The binder covers a surface of the cyclophilin TM1367-like domain-containing protein from unclassified Devosia, made of largely nonpolar strands bordered by loops that carry charged side chains. The binder is an 86-residue minibinder. All structures and binding effects described here are computed, and none is measured.

Target sequence: MKLAIGPHTCTIDLLDDAAPQTVRGITRLLPLETVLGHAKFAGEELIFMIPEMFERENIVGSVAPGDVAYYPDRQTICIFYGDIVPFAKVGLVGKVSSGLDTLRRIGPSLWAQPCNITVSLEA

Starting binder sequence: GFDEEVLKRVLERVADVRAAYESGKLSYAQALWEYIQLKFELTDADPAARKVLFGAFFTTLEDAEKSFEELAELVKSGKIKSKSLQ

Folding the sequences together gives this model.
């Protein structure tokens, strides 16, 4: 899964085996145009909404930089790019495979400057 | 619950975001993000608001504003009751 964030790009490997229902559902929604913004709490986390609700799958109690999760209560994809204090248990659905350093650089700016993004399948 | 005072604050916040977008103080993405944050606050605090706003994906400012107006109408008519927006 590829994110186009202005001039920047990152890629996410989706966890087909661990979160098969969520991954299939996300894949059916792509390509998607949405807004990427910064979490107001929980630390170094970027969020975008998806137009689907999935059951809880592959629930974890902790995350690491590069982890990508789905939070069903908000219908959000959460991208953890650094240090995080978990707000709630999340369903791990992916890992950033390229561009984590870019997310670390630009992530703080998204507090004030949320931006339009395109989310697509890797071609 | 979700009474007239809470509803007034929600609608005032929507009007403020629209005004800031129209004046150029907020970009389109910033304004839409403000509406998305308001959705999160309402749906976290209130199951009835969550039920109304579920499936509202806020792809445009107008979509988001329509969803908040629909919520307001349902509350005013008494068709939904809310416990809290905390």
């Amino acid at each position: 899964m590829k994110l186009a964030i202005g001039p920047h790009t990152c890629t996410i490997d989706l966890l087909d085996d661990a979160a098969p229902q969520t991954v299939r559902g996300i894949t059916r929604l792509l390509p998607l145009e949405t807004v990427l913004g910064h979490a107001k709490f929980a630390g170094e986390e970027l969020i975008f909404m998806i137009p689907e609700m999935f059951e809880r799958e592959n629930i974890v109690g902790s995350v690491a930089p590069g982890d990508v999760a789905y939070y069903p209560d908000r219908q959000t994809i959460c991208i953890f790019y650094g240090d995080i204090v978990p707000f709630a248990k999340v369903g791990l659905v992916g890992k950033v495979s390229s561009g984590l350093d870019t997310l670390r650089r630009i992530g703080p700016s998204l507090w004030a400057q949320p931006c339009n993004i395109t989310v697509s399948l890797e071609a | 619950g979700f009474d007239e005072e809470v509803l007034k604050r929600v609608l005032e916040r929507v009007a403020d975001v629209r005004a800031a977008y129209e004046s150029g103080k907020l970009s389109y993405a910033q304004a839409l993000w403000e509406y998305i944050q308001l959705k999160f606050e309402l749906t976290d605090a209130d199951p009835a608001a969550r039920k109304v706003l579920f499936g509202a994906f806020f792809t445009t400012l107008e979509d988001a504003e329509k969803s908040f107006e629909e919520l307001a109408e349902l509350v005013k008519s008494g068709k939904i009751k809310s416990k809290s927006l905390q």

The binder lays its second helix across target Val35, Ile47 and Met49, between Pro114 and Arg74. Its third helix and the following loop reach target Asp73, Pro51 and Met53. Each step mutates the best design so far and is compared with it.

## Step 1

Phe40Ser + Arg50Tyr + Phe54Asn shifts predicted binding unfavorably. Binder Phe40, on the second helix, lies against target Met49, Arg74 and Thr76, but the small serine reaches only Arg74. Tyr50 loses target Asp73, and Asn54 loses target Met53. The binder moves away from target Ala112, Pro114 and Cys115, perhaps for lack of nonpolar support. The mutations are discarded.

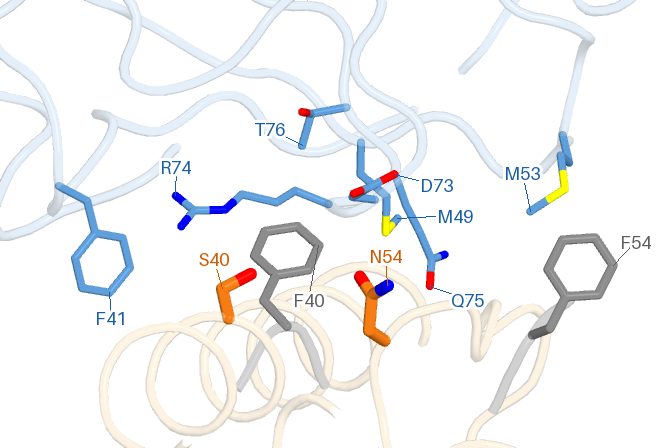
Phe40Ser and Phe54Asn near target Met49, Met53 and Arg74, with old side chains gray, new ones orange and target residues blue. These views use one predicted model apiece and draw its polar contacts as dashes; some don't hold up in repeat predictions, and the text doesn't count them.

## Step 2

The binder bearing Gln30Arg + Phe40Met + Asp44Glu is predicted to underperform the starting design. All three helix positions keep their partners, and Met40 also reaches target Ile47. However, binder Ala29 leaves target Cys115 and binder Gln37 leaves target Lys40. The more flexible replacements may hold the helix less firmly.

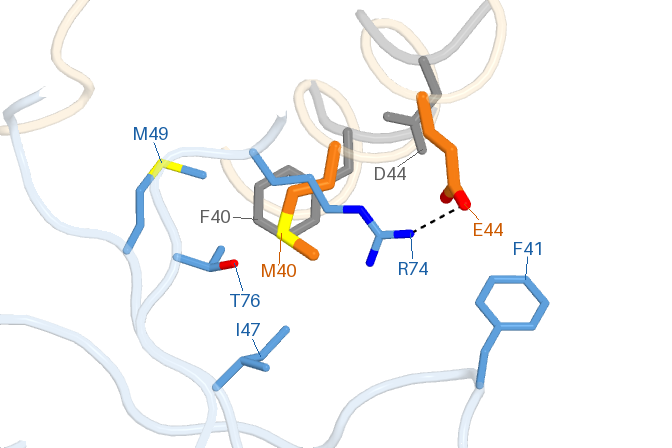
Phe40Met and Asp44Glu beside target Ile47, Met49, Arg74 and Thr76.

## Step 3

With Phe40Asn + Asp44Glu + Arg50Asn, predicted binding suffers greatly. No reliable placement of the binder emerges. Asparagine is plausibly a poor substitute for the ring beside target Met49, and may be too short at binder position 50 to reach target Asp73.

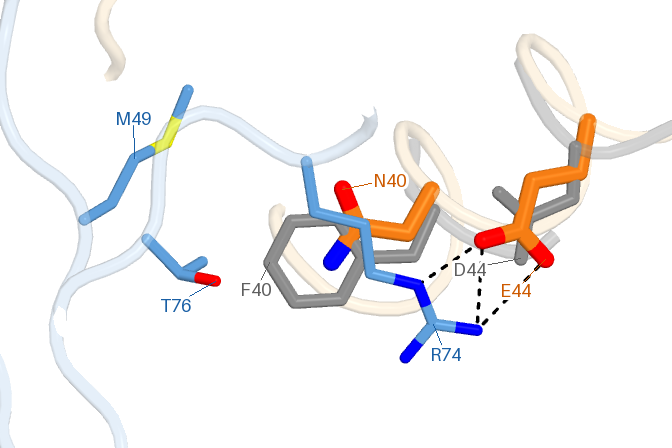
Phe40Asn and Asp44Glu with target Met49, Arg74 and Thr76.

## Step 4

Following Asp44Ser + Phe57Lys, computed binding is reduced. Binder Ser44 offers target Arg74 a hydrogen bond in place of a salt bridge. In the binder's loop, Lys57 leaves target Ile50 and Pro51 for Met53 and a salt bridge with Glu52. The binder shifts off target Ala112, Pro114 and Cys115, which may outweigh the new charge pair.

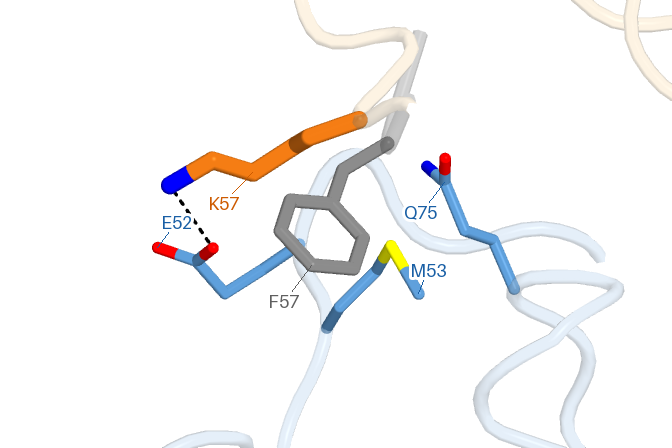
Phe57Lys near target Glu52, Met53 and Gln75, with the old binder laid onto the new pose.

## Step 5

Under Gln30Glu + Ile36Met + Phe40Leu, binding is expected to be worse. Binder Met36 adds target Val35, and Leu40 keeps the partners of the phenylalanine. Glu30, however, loses the hydrogen bond to the backbone of target Ala112, probably because a carboxylate cannot donate one as an amide does. The starting design remains the best so far.

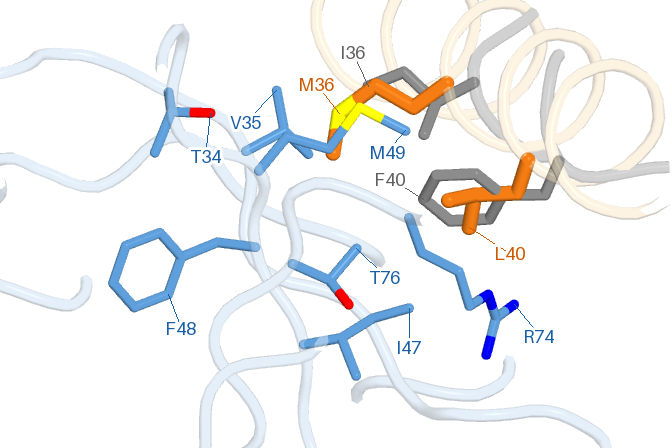
Phe40Leu and Ile36Met against target Val35, Met49, Arg74 and Thr76.

## Step 6

Ile36Val + Lys39Tyr shifts predicted binding favorably. Both positions lie on the second helix and still touch target Met49, while the tyrosine also rests against target Arg74. An aromatic ring likely suits the methionine and arginine better than a positive lysine does. Binder Gln37 also gains a hydrogen bond to target Lys40. Both mutations are carried forward.

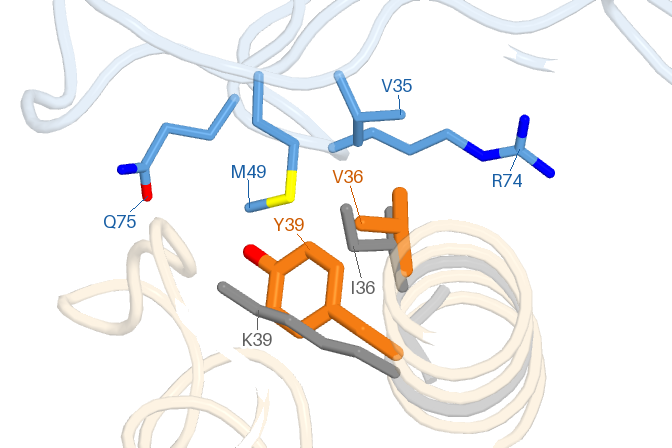
Lys39Tyr and Ile36Val beside target Val35, Met49 and Arg74.

## Step 7

The binder bearing Ala29Lys + Trp33Phe + Phe54Val is predicted to fall far short of the best design so far. Its position on the target becomes uncertain. Binder Ala29 previously sat against target Cys115, Trp33 covered target Val35, Gly37 and Pro114, and Phe54 touched target Met53. Crowding by lysine and the loss of aromatic surface could both contribute.

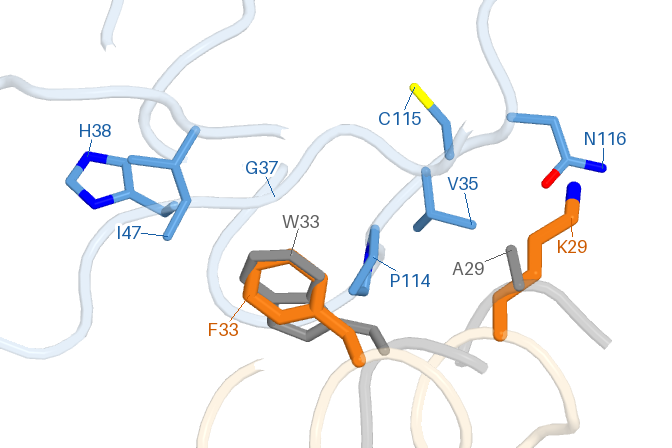
Trp33Phe and Ala29Lys with target Val35, Gly37, Pro114 and Cys115.

## Step 8

With Tyr39Gln + Phe40Arg + Phe57Glu, predicted binding suffers severely. The binder finds no dependable pose. Three rings that touched target Met49 become polar or charged together, and binder Arg40 would face the like charge of target Arg74, a likely further penalty.

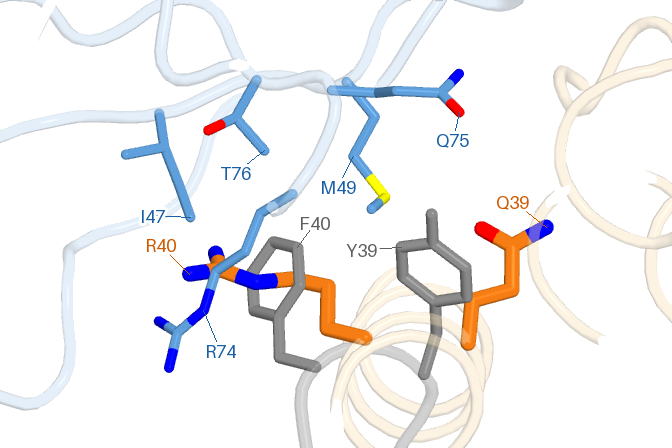
Phe40Arg and Tyr39Gln with target Ile47, Met49 and Arg74.

## Step 9

Following Ala29Gly + Gln37Lys, computed binding is sharply reduced. The docking is again uncertain. Glycine removes the methyl group that met target Cys115 and may loosen the start of the helix. Binder Lys37 replaces a hydrogen-bond partner of target Lys40 with a charge expected to repel it.

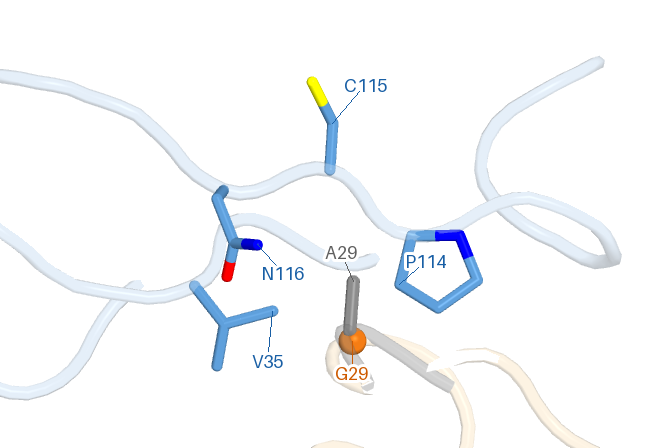
Ala29Gly near target Pro114, Cys115 and Asn116, with the variant laid onto the earlier design's pose.

## Step 10

Under Trp33Phe + Val36Ala, binding is expected to be worse. Binder Phe33 keeps the partners of the tryptophan and adds target Ile47, but Ala36 only grazes target Met49, and the hydrogen bond from binder Gln37 to target Lys40 disappears. The two smaller side chains probably leave the interface underfilled.

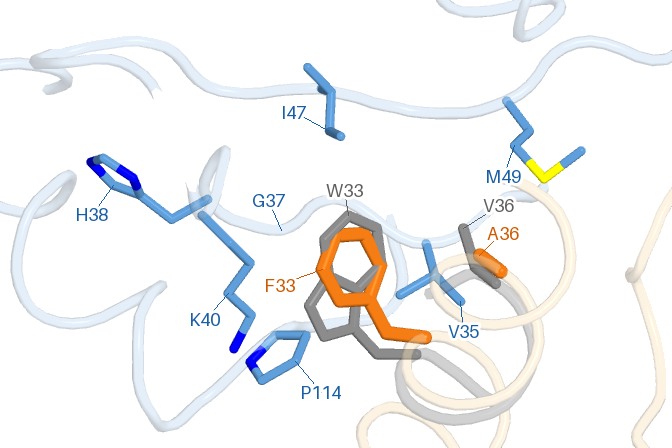
Trp33Phe and Val36Ala over target Val35, Gly37, Ile47 and Met49.

## Step 11

Gln30Val + Arg50Tyr shifts predicted binding unfavorably. Binder Arg50 only brushed target Asp73, whereas tyrosine lies along target Pro72, Asp73 and Arg74 and hydrogen-bonds to the Pro72 backbone. Binder Val30 still touches target Pro114 but loses the bond to Ala112. That loss, or valine's modest preference for helices, may outweigh the added contact.

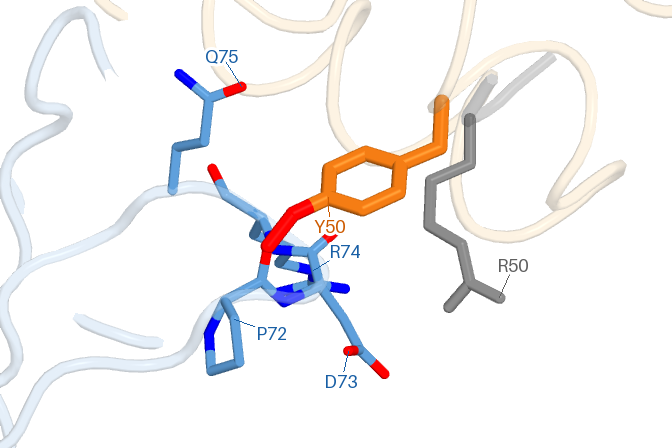
Arg50Tyr beside target Pro72, Asp73 and Arg74.

## Step 12

The binder bearing Val36Ala + Phe40Arg is predicted to perform far below the best design so far. It has no well-defined pose. Because Val36Ala still allowed one in step 10, suspicion falls on the arginine, which brings positive charge between nonpolar target Met49 and positive target Arg74. Nothing from steps 7 to 12 is retained.

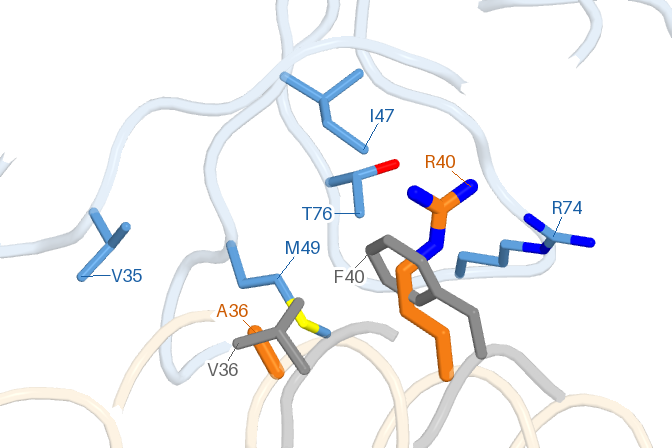
Phe40Arg and Val36Ala with target Ile47, Met49 and Arg74.

## Step 13

With Ala29Pro + Gln37Glu + Phe54Arg, predicted binding improves. Binder Pro29 keeps the contact with target Cys115 and sits at the start of the helix, where proline is often well tolerated. Glu37 turns the hydrogen bond with target Lys40 into a salt bridge. Arg54 still touches target Met53, though its backbone bond to target Gln75 is gone. Binder Trp33 gains target Leu36 and Ile47, and binder Tyr39 bonds to the backbone of target Arg74. All three mutations are kept, with their separate contributions unresolved.

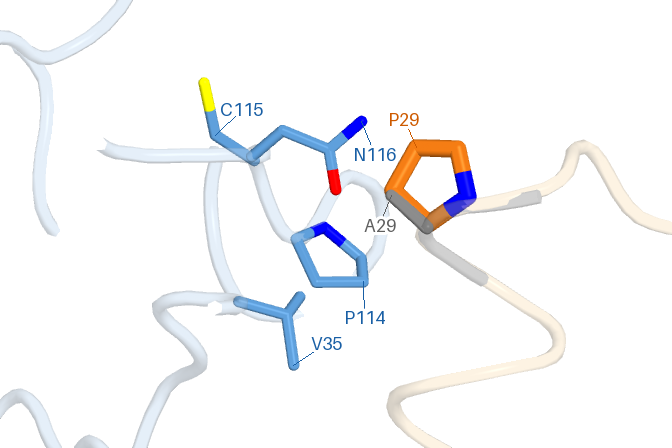
Ala29Pro beside target Pro114, Cys115 and Asn116.

## Step 14

Following Thr43Val + Phe57Asn, computed binding is enhanced. Binder Val43, on the second helix, settles against target Arg74, which threonine hardly reached. Asn57 retains only target Pro51 from the broad patch covered by phenylalanine, but its loop finds other partners: binder Arg54 pairs with target Glu55, the Ala56 backbone bonds to target Gln75, and Thr59 meets target Leu32. These gains may offset the losses, which include the bond from binder Gln30 to target Ala112. The pair is carried forward.

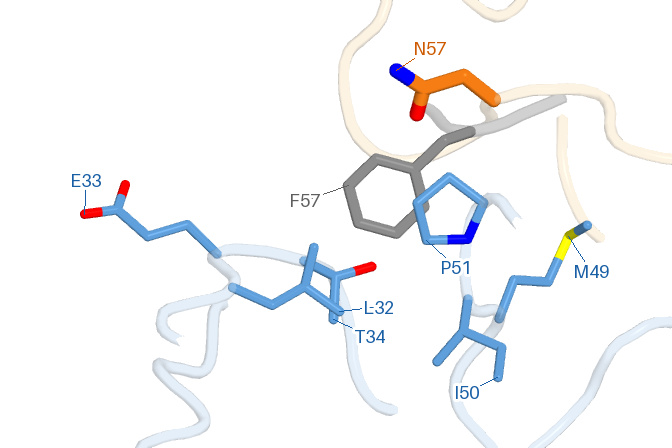
Phe57Asn near target Leu32, Met49, Ile50 and Pro51.

## Step 15

Under Leu32Met + Leu53Ser, binding is expected to be much worse. Binder Met32 touches target Val35 as leucine did, and position 53 remains marginal to target Gln75. Binder Tyr39 loses its bond to target Arg74, and binder Thr59 leaves target Leu32. These small changes do not explain so large a decline; serine might disturb the binder's own packing at the third helix. Both leucines stay.

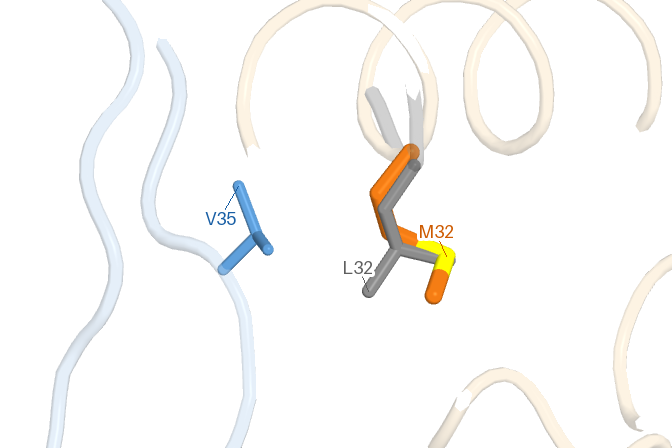
Leu32Met against target Val35.

## Step 16

Ser27Asp + Val52Ala + Thr59Asn shifts predicted binding favorably. In the loop before the second helix, binder Asp27 accepts a hydrogen bond from target Gln113, where serine had no lasting contact. Binder Gln30 moves from target Pro114 to bond with Gln113 too, and binder Pro29 takes up Pro114. Position 52 stays clear of the target, while Asn59 only skims target Leu32 and Pro51, which threonine contacted. The polar network around Gln113 is a plausible source of the gain, and all three mutations are kept.

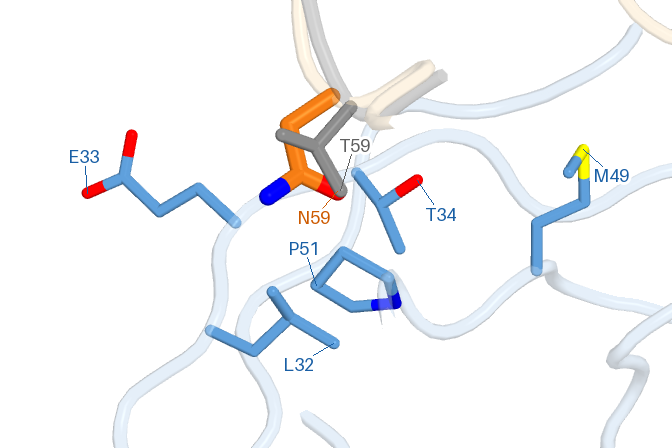
Thr59Asn near target Leu32, Glu33, Thr34 and Pro51.

## The final design

The best design overall combines the mutations of steps 6, 13, 14 and 16. It is predicted to bind far better than the starting design, with a confidently modelled interface.

Final binder sequence: GFDEEVLKRVLERVADVRAAYESGKLDYPQALWEYVELYFELVDADPAARKALRGANFNTLEDAEKSFEELAELVKSGKIKSKSLQ

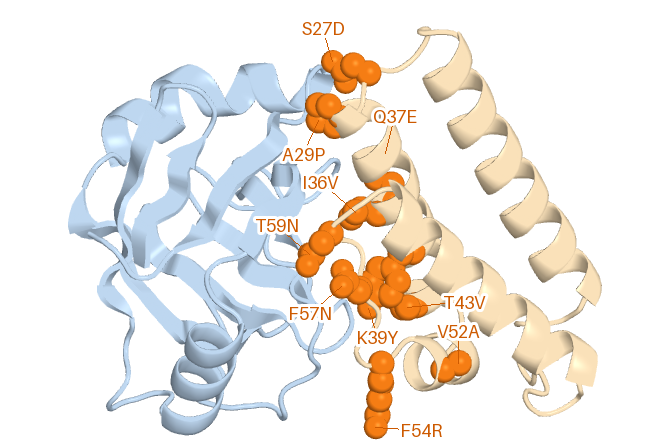
The whole final complex, with the target pale blue, the binder pale orange and side chains that differ from the start as orange spheres.

## What the target asks of a binder

Because the mutations came in groups, preferences at single positions are inferences. The predictions favor a nonpolar helical face: binder Leu32 and Trp33 over target Val35, a medium-sized Val36 against target Met49, and aromatic Tyr39 and Phe40 beside target Arg74, with Val43 alongside. Every variant that replaces Phe40 is predicted to bind worse, most severely with asparagine or arginine.

Around this core, the predictions favor complementary charges, with binder Glu37 facing target Lys40, Asp44 facing Arg74, and Arg50 facing Asp73. At the start of the helix, they favor a compact Pro29 against target Pro114 and Cys115, with Asp27 and Gln30 hydrogen-bonding to target Gln113. The loop after the third helix accepts polar Arg54 and Asn57, while binder Phe58 covers target Met49.

They disfavor positive charge opposite target Lys40 or Arg74, shrinking binder positions 33 and 36, lysine or glycine at position 29, and replacing Leu32 and Leu53 together.